Binder design against ribosome-binding factor A

A tyrosine on a loop of ribosome-binding factor A from Desulfobacterales is the landmark of this site. Beside it lie the strands of a sheet and a neighbouring helix, and an 85-residue helical minibinder was modelled across all three. Every structure and every change in binding described here came from computation, and none was measured.

Target sequence: MKSYKRSSRVQSKILSSVADLIKKKVNDPRLEMATVTGVKMSDDLHDAYIYFTVYSTGSDRKRLQDEAMEGFDSASGFIRKLLAKQLGVRYMPKIRFIHDI

Starting binder sequence: QFHLQNQPQDQLIILIQQKIDGLELFIKKHPGLTNIAPELERLLQRSKDLFKRVKKAGDDEEELFAIEIEKYRIIEEFLEVINAQ

Predicted structure:
């Protein structure tokens, strides 16, 4: 199995699950204006980087970015648990949220 | 700083839909921004046109990367417009 094909499949599953959780299931107002811009796996598949941005006015942007990061951190265990069930993997990669743009 | 990636079609479809949903929600929650509303609607329409474009791209890697770039350009322009408020 080529590593790029496994990582792409895992990236797609992580992306769809996180996007769905943000939009439909995680009821955290800090994440309301957040959107996912990308997912990247490390080469060894031990880390997943989830890139996001926040749609906000200029006066609120820094505060809302910080709040979104806190919301993602508080939800990360729940997100990892759901993804582990969906992916069927023995060990779930460590999930890291990175502000993009 | 953009984190541009060589995204396959299935991932770009999800990312662009997520972007459209976020733009629509922002517009809905900020009805008082009437001075920029036409510009926001044009950016939203550009995003919807990009969604149609990605649906037709298949495995064309050059087209998919061009779509990745346009995705970020639309986000950047939208942020510039709303951050000025």
């Amino acid at each position: 199995m080529k590593s790029y094909k496994r990582s792409s499949r895992v990236q797609s599953k992580i992306l769809s699950s996180v996007a769905d959780l943000i939009k439909k299931k995680v009821n955290d107002p800090r994440l309301e204006m957040a959107t996912v811009t990308g997912v990247k796996m490390s080469d060894d598949l031990h880390d997943a980087y989830i890139y996001f941005t926040v749609y906000s006015t200029g006066s609120d942007r820094k505060r809302l970015q910080d709040e979104a990061m806190e919301g993602f951190d508080s939800a990360s265990g729940f997100i990892r648990k759901l993804l582990a069930k969906q992916l069927g993997v023995r060990y779930m990669p460590k999930i890291r949220f990175i502000h993009d743009i | 700083q953009f984190h541009l990636q060589n995204q396959p079609q299935d991932q770009l479809i999800i990312l662009i839909q997520q972007k459209i949903d976020g733009l629509e929600l922002f517009i809905k929650k900020h009805p008082g921004l009437t001075n920029i509303a036409p510009e926001l609607e044009r950016l939203l329409q550009r995003s919807k046109d990009l969604f149609k474009r990605v649906k037709k791209a298949g495995d064309d890697e050059e087209e998919l990367f061009a779509i990745e770039i346009e995705k970020y350009r639309i986000i950047e322009e939208f942020l510039e417009v709303i951050n000025a408020q």

In the starting design, which served as the first lead, binder Leu23, Phe26, Phe78, Leu79 and Ile82 gathered around that tyrosine, target Tyr55. The binder's first helix also ran along the target's helix and the strand from Thr35 to Gly38, while its N-terminus and third helix met target Asp100 and Ile101.

Applied to this binder, p.Gln11Glu and p.Gln18Leu were predicted to be beneficial for binding, and the candidate became the current lead. Both mutations lay in the first helix. Binder Glu11 kept the hydrogen bond to target Ser12, exchanged a bond to the Ser8 backbone for one to the Ser12 backbone, and added packing against target Gln11. Binder Leu18 gave up hydrogen bonds to target Thr35 but stayed against Ala19. A carboxylate accepts hydrogen bonds well and leucine suits a small nonpolar neighbour, so either could have helped.

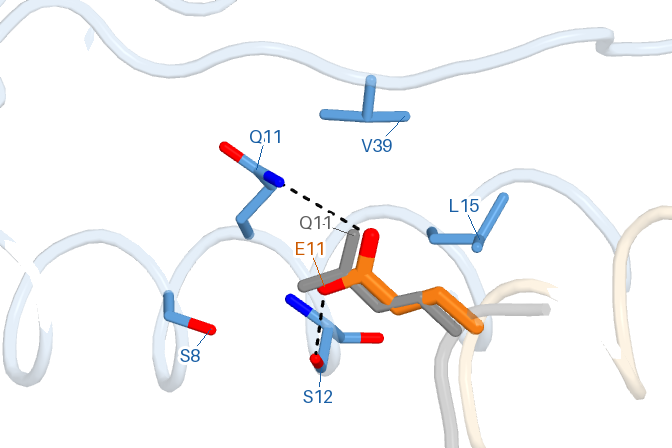
The p.Gln11Glu site near target Ser8, Gln11, Ser12 and Leu15, with the old side chain gray, the new one orange and target residues blue. Only one of the repeated predictions is pictured each time, with dashes for its possible hydrogen bonds; the discussion ignores those that don't recur across predictions.

Owing to p.Phe2Ile and p.Leu18Lys, the modelled complex weakened sharply, and no reliable placement emerged. In the current lead, binder Phe2 in the N-terminal loop had rested on target Ile101, and Leu18 on target Ala19. A lysine close to that alanine and to target Lys23 may have been unwelcome, but the pairing left the cause open.

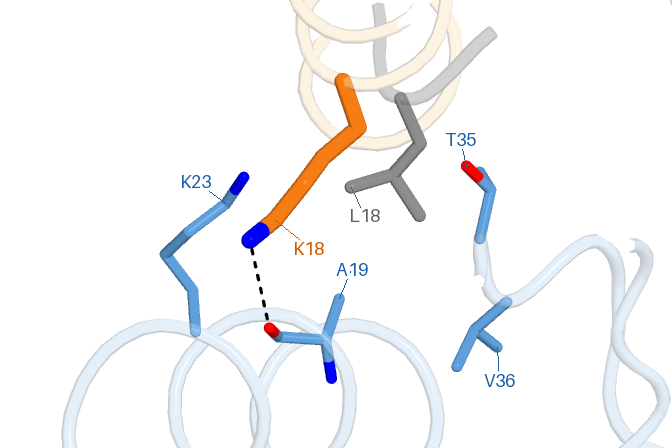
The p.Leu18Lys site with target Ala19, Lys23, Thr35 and Val36.

The candidate with p.Phe26Ile and p.Glu76Tyr was predicted to be a worse binder than the current lead. Binder Phe26, in the first helix, had spanned target Met33, Tyr55, Ser56 and Thr57, whereas the shorter isoleucine reached only Met33 and Tyr55. In the third helix, Glu76 had grazed target Ile101, and tyrosine found no lasting partner. Reduced coverage of the target loop was a plausible cost.

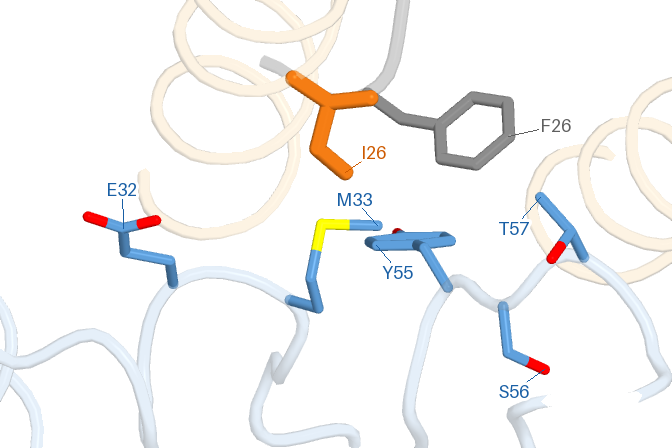
The p.Phe26Ile site with target Met33, Tyr55, Ser56 and Thr57.

For predicted binding, p.Leu15Phe with p.Glu76Gln was very harmful, leaving the binder without a dependable position. Binder Leu15 had fitted between the target's helix and strand, touching its Leu15, Val36, Thr37 and Gly38. Since binder Glu76 had been marginal at the interface, a rigid ring crowding that space seemed the likelier cause.

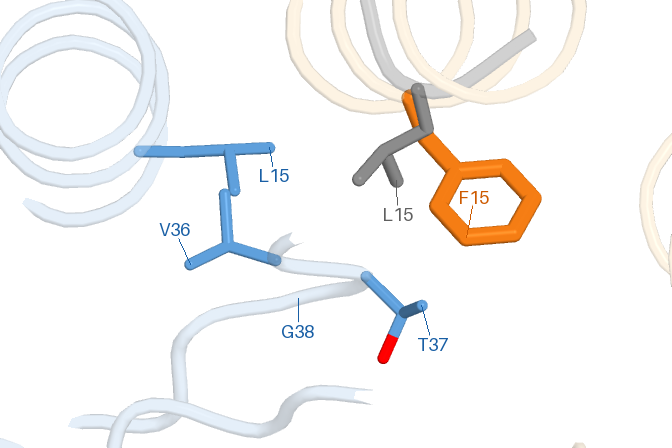
The p.Leu15Phe site with target Leu15, Val36, Thr37 and Gly38.

With p.Lys29His and p.Tyr72Thr set against the current lead, the candidate was expected to bind more weakly. Binder Lys29, in the first helix, had formed a salt bridge with target Glu32, and histidine lay against Met33 instead. Binder Tyr72, in the third helix, had covered target Thr37, Asp100 and Ile101 and hydrogen-bonded to Asp100, none of which threonine sustained. The binder shifted, and its Phe2 and His3 also lost contacts.

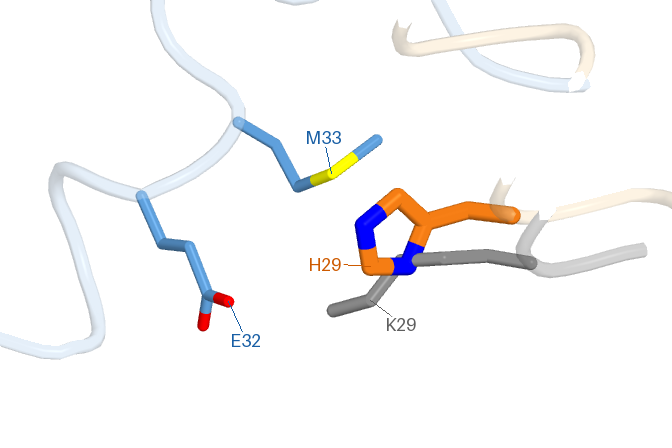
The p.Lys29His site with target Glu32 and Met33.

Applied together, p.Leu15Lys and p.Leu18Phe were predicted to be severely detrimental, with no trustworthy arrangement of the complex. One put a charge where binder Leu15 had met a largely nonpolar patch, and the other put a large ring where Leu18 had faced target Ala19. Either might have unseated the first helix.

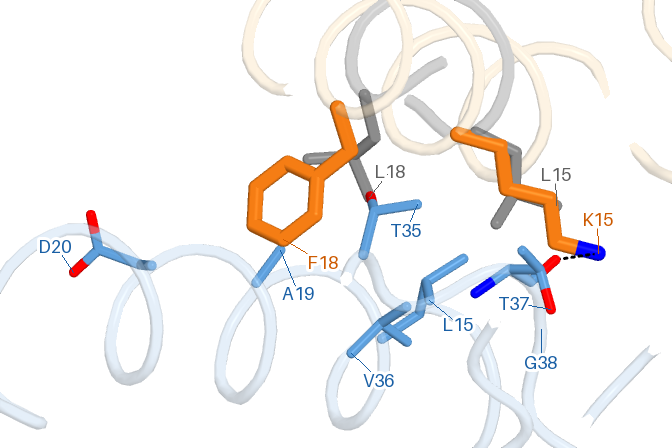
The p.Leu15Lys and p.Leu18Phe sites with target Leu15, Ala19 and Thr35 to Gly38.

With p.Phe26Tyr and p.Tyr72Phe, the computed complex became much weaker. Binder Tyr26 kept target Met33 and Tyr55 but lost Ser56 and Thr57. Binder Phe72, lacking a hydroxyl, could not hydrogen-bond to target Asp100 and only brushed it and Ile101. The binder moved and its N-terminal contacts loosened again, suggesting that the Tyr72 hydroxyl helped fix this end, although position 26 may have shared the blame.

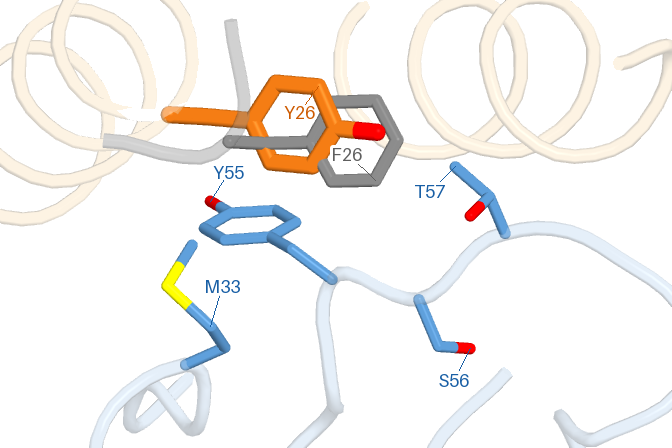
The p.Phe26Tyr site with target Met33, Tyr55, Ser56 and Thr57.

The p.Leu18Gln and p.Leu23Gln candidate was predicted to be about as good a binder as the current lead, which was retained. Binder Gln18 still touched target Ala19, and Gln23 still touched target Tyr55. Both first-helix positions apparently accepted an uncharged polar side chain of roughly leucine's size.

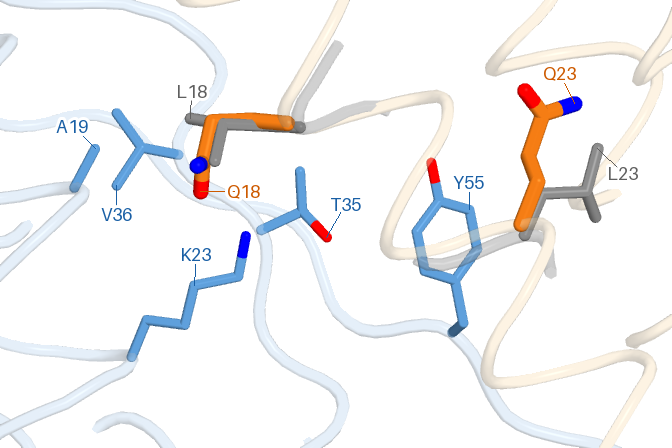
The p.Leu18Gln and p.Leu23Gln sites with target Ala19, Thr35 and Tyr55.

For binding to the target, p.Leu18Phe with p.Lys29Tyr was computed to be very harmful, and the binder could not be placed with confidence. Tyrosine could not reproduce the salt bridge to target Glu32. This was also another large loss with phenylalanine at binder position 18, consistent with limited room beside target Ala19.

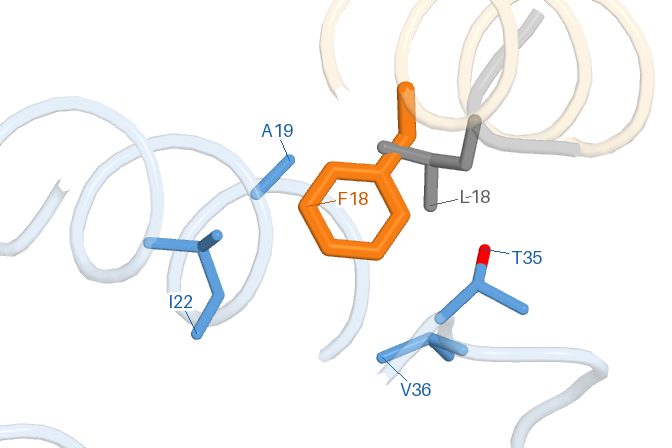
The p.Leu18Phe site with target Ala19, Ile22, Thr35 and Val36.

Comparing p.Glu11Lys and p.Lys29Thr with the current lead, the prediction was for far weaker binding and no settled orientation. Lysine replaced the binder carboxylate that had accepted hydrogen bonds from target Ser12, bringing positive charge toward a lysine- and arginine-rich stretch. Threonine removed the charge that had paired with target Glu32. Both electrostatic changes could have contributed.

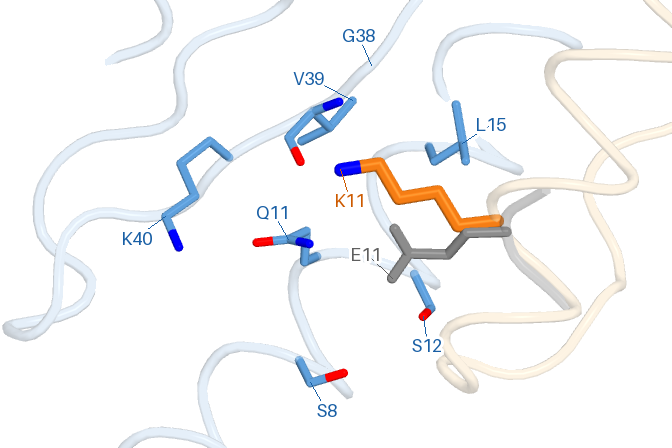
The p.Glu11Lys variant laid onto the earlier design's pose, with target Ser8, Gln11, Ser12 and Lys40.

Applied to the current lead, p.Gln1Phe and p.Leu18Ala were predicted to be strongly detrimental. Binder Gln1 had skimmed target Asp100 and Ile101, but phenylalanine made no persistent contact, and neighbouring Phe2 lost its hold on Ile101. Binder Ala18 no longer reached target Ala19 and hardly met Thr35. A disturbed N-terminus and a gap under the first helix were both reasonable explanations.

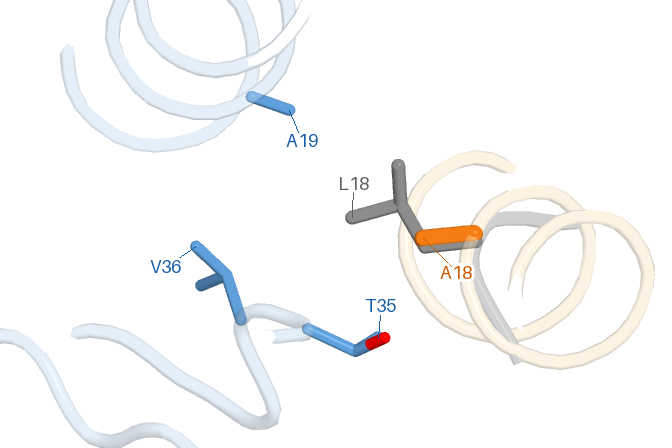
The p.Leu18Ala site with target Ala19, Thr35 and Val36.

Owing to p.Leu23Ser and p.Phe26Leu, the predicted complex weakened greatly and had no credible geometry. Both binder residues had packed against target Tyr55, and both became smaller. Their combined bulk was probably needed to enclose the ring.

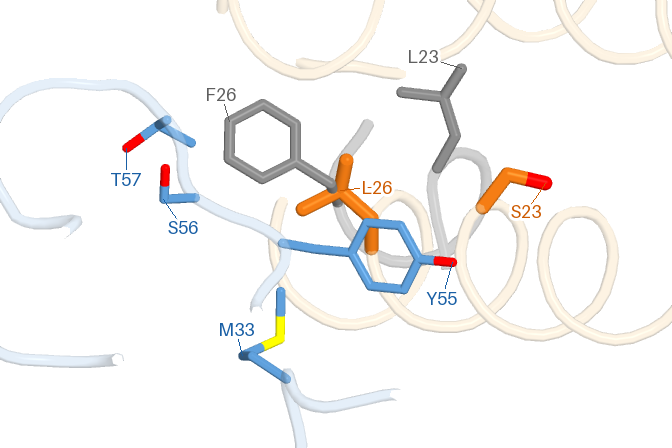
The p.Phe26Leu and p.Leu23Ser sites with target Met33, Tyr55, Ser56 and Thr57.

The candidate carrying p.Lys19Ile and p.Lys71Leu was modelled as a worse binder than the current lead. The backbone of binder Lys19, in the first helix, had hydrogen-bonded to target Tyr55, while isoleucine merely grazed Thr35. In the third helix, Lys71 had donated a hydrogen bond to the target Thr37 backbone, which leucine's side chain cannot do. Binder Tyr72 picked up a bond to that backbone, apparently without making up the loss.

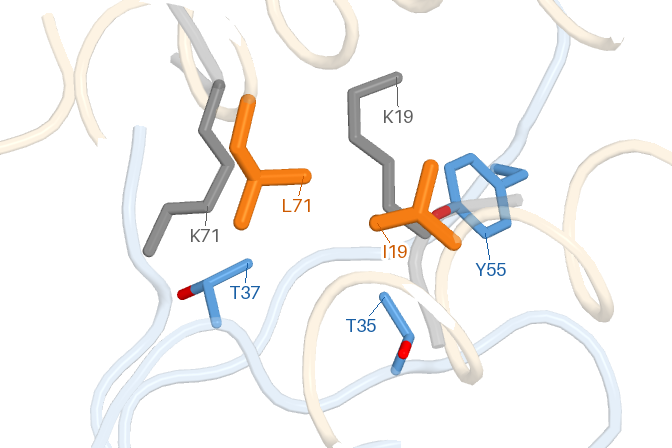
The p.Lys19Ile and p.Lys71Leu sites with target Thr35, Thr37 and Tyr55.

For predicted binding, p.Phe2Ile with p.Glu76Ile was beneficial, and this candidate became the current lead. Binder Ile2 preserved the contact with target Ile101, and Ile76 packed against it where glutamate had scarcely reached. Replacing a charge beside that hydrophobic residue may have driven the gain. The result also pointed to Lys18 as the likelier problem in the earlier candidate containing p.Phe2Ile.

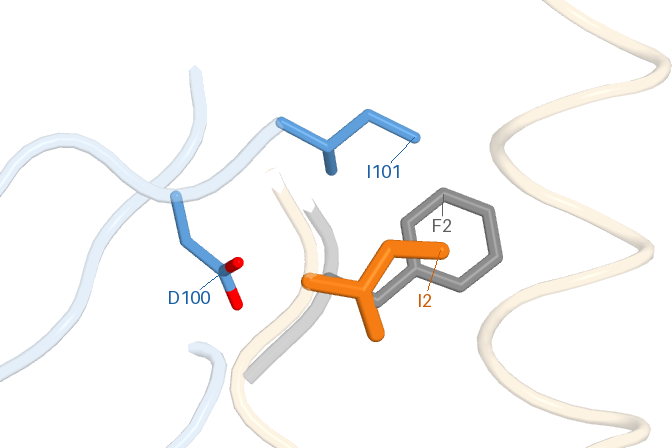
The p.Phe2Ile site with target Asp100 and Ile101.

Weighing p.Glu11Ile and p.Lys19Met against the current lead, the two designs were expected to bind about equally, so the lead stood. Binder Ile11 traded hydrogen bonds to target Gln11 and Ser12 for packing across Gln11, Ser12, Leu15 and Val39. Binder Met19 lost the backbone bond to target Tyr55 and touched it only lightly. Nonpolar contact may have compensated for the missing polar bonds.

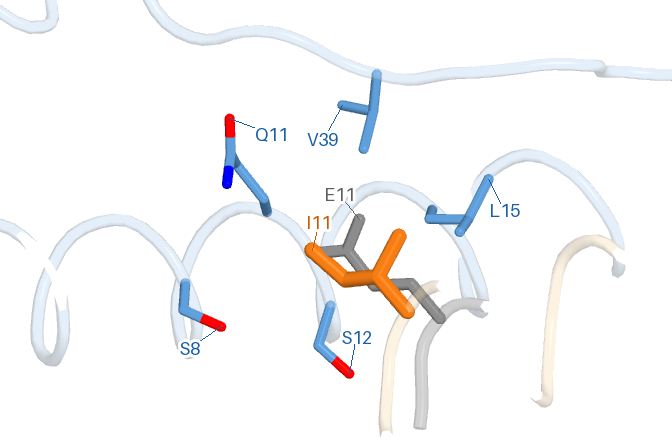
The p.Glu11Ile site with target Gln11, Ser12, Leu15 and Val39.

Applied to this binder, p.Gln7His and p.Lys19Arg were predicted to be roughly neutral and were not kept. Binder His7, in the N-terminal loop, remained as peripheral to target Thr37 and Gly38 as glutamine had been. Binder Arg19 kept the backbone bond to target Tyr55 and added packing on Thr37, while binder Asp21 lost its salt bridge to target Lys23.

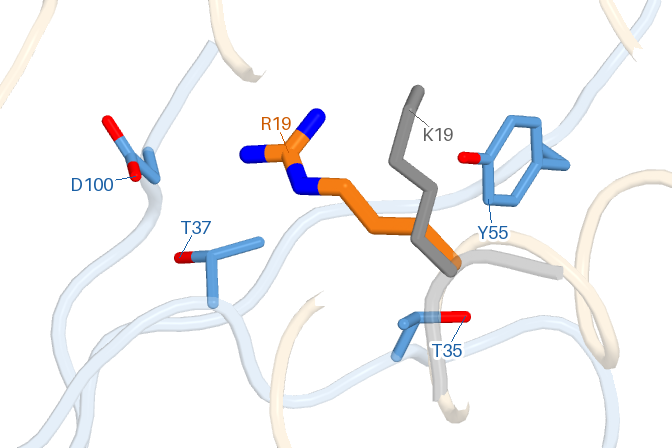
The p.Lys19Arg site with target Thr35, Thr37, Tyr55 and Asp100.

Owing to p.Lys19Met and p.Asn83Gln, the modelled complex strengthened, making this candidate the current lead. Binder Met19 again made only faint contact with target Thr35 and Tyr55. At the end of the third helix, Asn83 had just reached target Gly58, whereas Gln83 formed a backbone-to-backbone hydrogen bond with it and both packed against and hydrogen-bonded to Arg61. Glutamine's extra length offered an explanation, though its effect was not isolated.

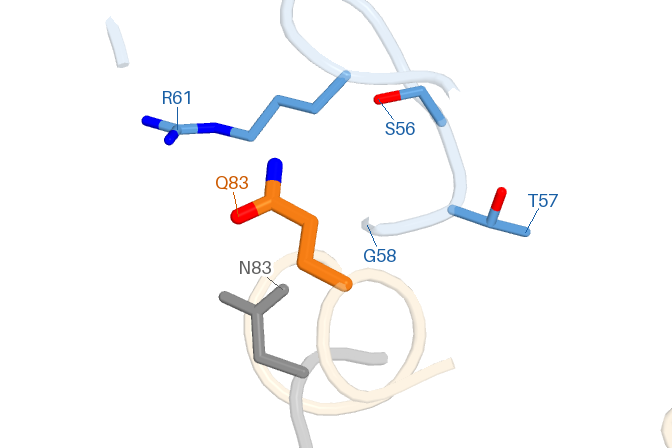
The p.Asn83Gln site with target Ser56, Thr57, Gly58 and Arg61.

The p.Lys71His and p.Gln83Asn candidate was predicted to bind about as well as the current lead and did not replace it. Binder His71 packed on target Thr37 instead of bonding to its backbone. Binder Asn83 lost target Arg61 but kept the Gly58 bond and gained one to the Ser56 backbone. This cast doubt on the Arg61 contact as the sole source of the preceding gain.

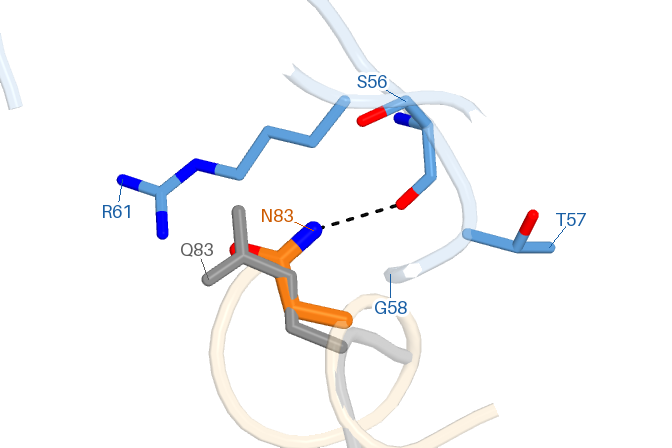
The p.Gln83Asn site with target Ser56, Thr57, Gly58 and Arg61.

The best design overall carried p.Phe2Ile, p.Gln11Glu, p.Gln18Leu, p.Lys19Met, p.Glu76Ile and p.Asn83Gln. It was predicted to bind far better than the starting design, with a confidently modelled interface.

Final binder sequence: QIHLQNQPQDELIILIQLMIDGLELFIKKHPGLTNIAPELERLLQRSKDLFKRVKKAGDDEEELFAIEIEKYRIIIEFLEVIQAQ

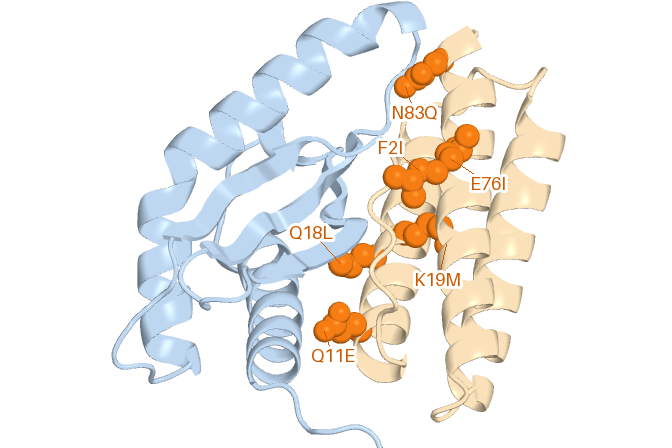
The whole final complex, with the target pale blue, the binder pale orange and side chains that differ from the start as orange spheres.

All mutations came in pairs, so preferences at single positions remained inferences. The predictions favored enclosing target Tyr55 with binder Phe26, a medium-sized residue at 23, and hydrophobic Phe78, Leu79 and Ile82. Along the first helix they favored leucine at 15, leucine or glutamine at 18, glutamate or isoleucine at 11, and Lys29 opposite target Glu32. Along the third they favored lysine or histidine at 71 beside target Thr37, Tyr72 bonded to target Asp100, isoleucines at 75 and 76 against target Ile101, and an amide side chain at 83 near target Gly58. They argued against lysine at binder positions 11, 15 or 18, phenylalanine at 15 or 18, alanine at 18, replacing Phe26 or Lys29, and removing the hydroxyl of Tyr72.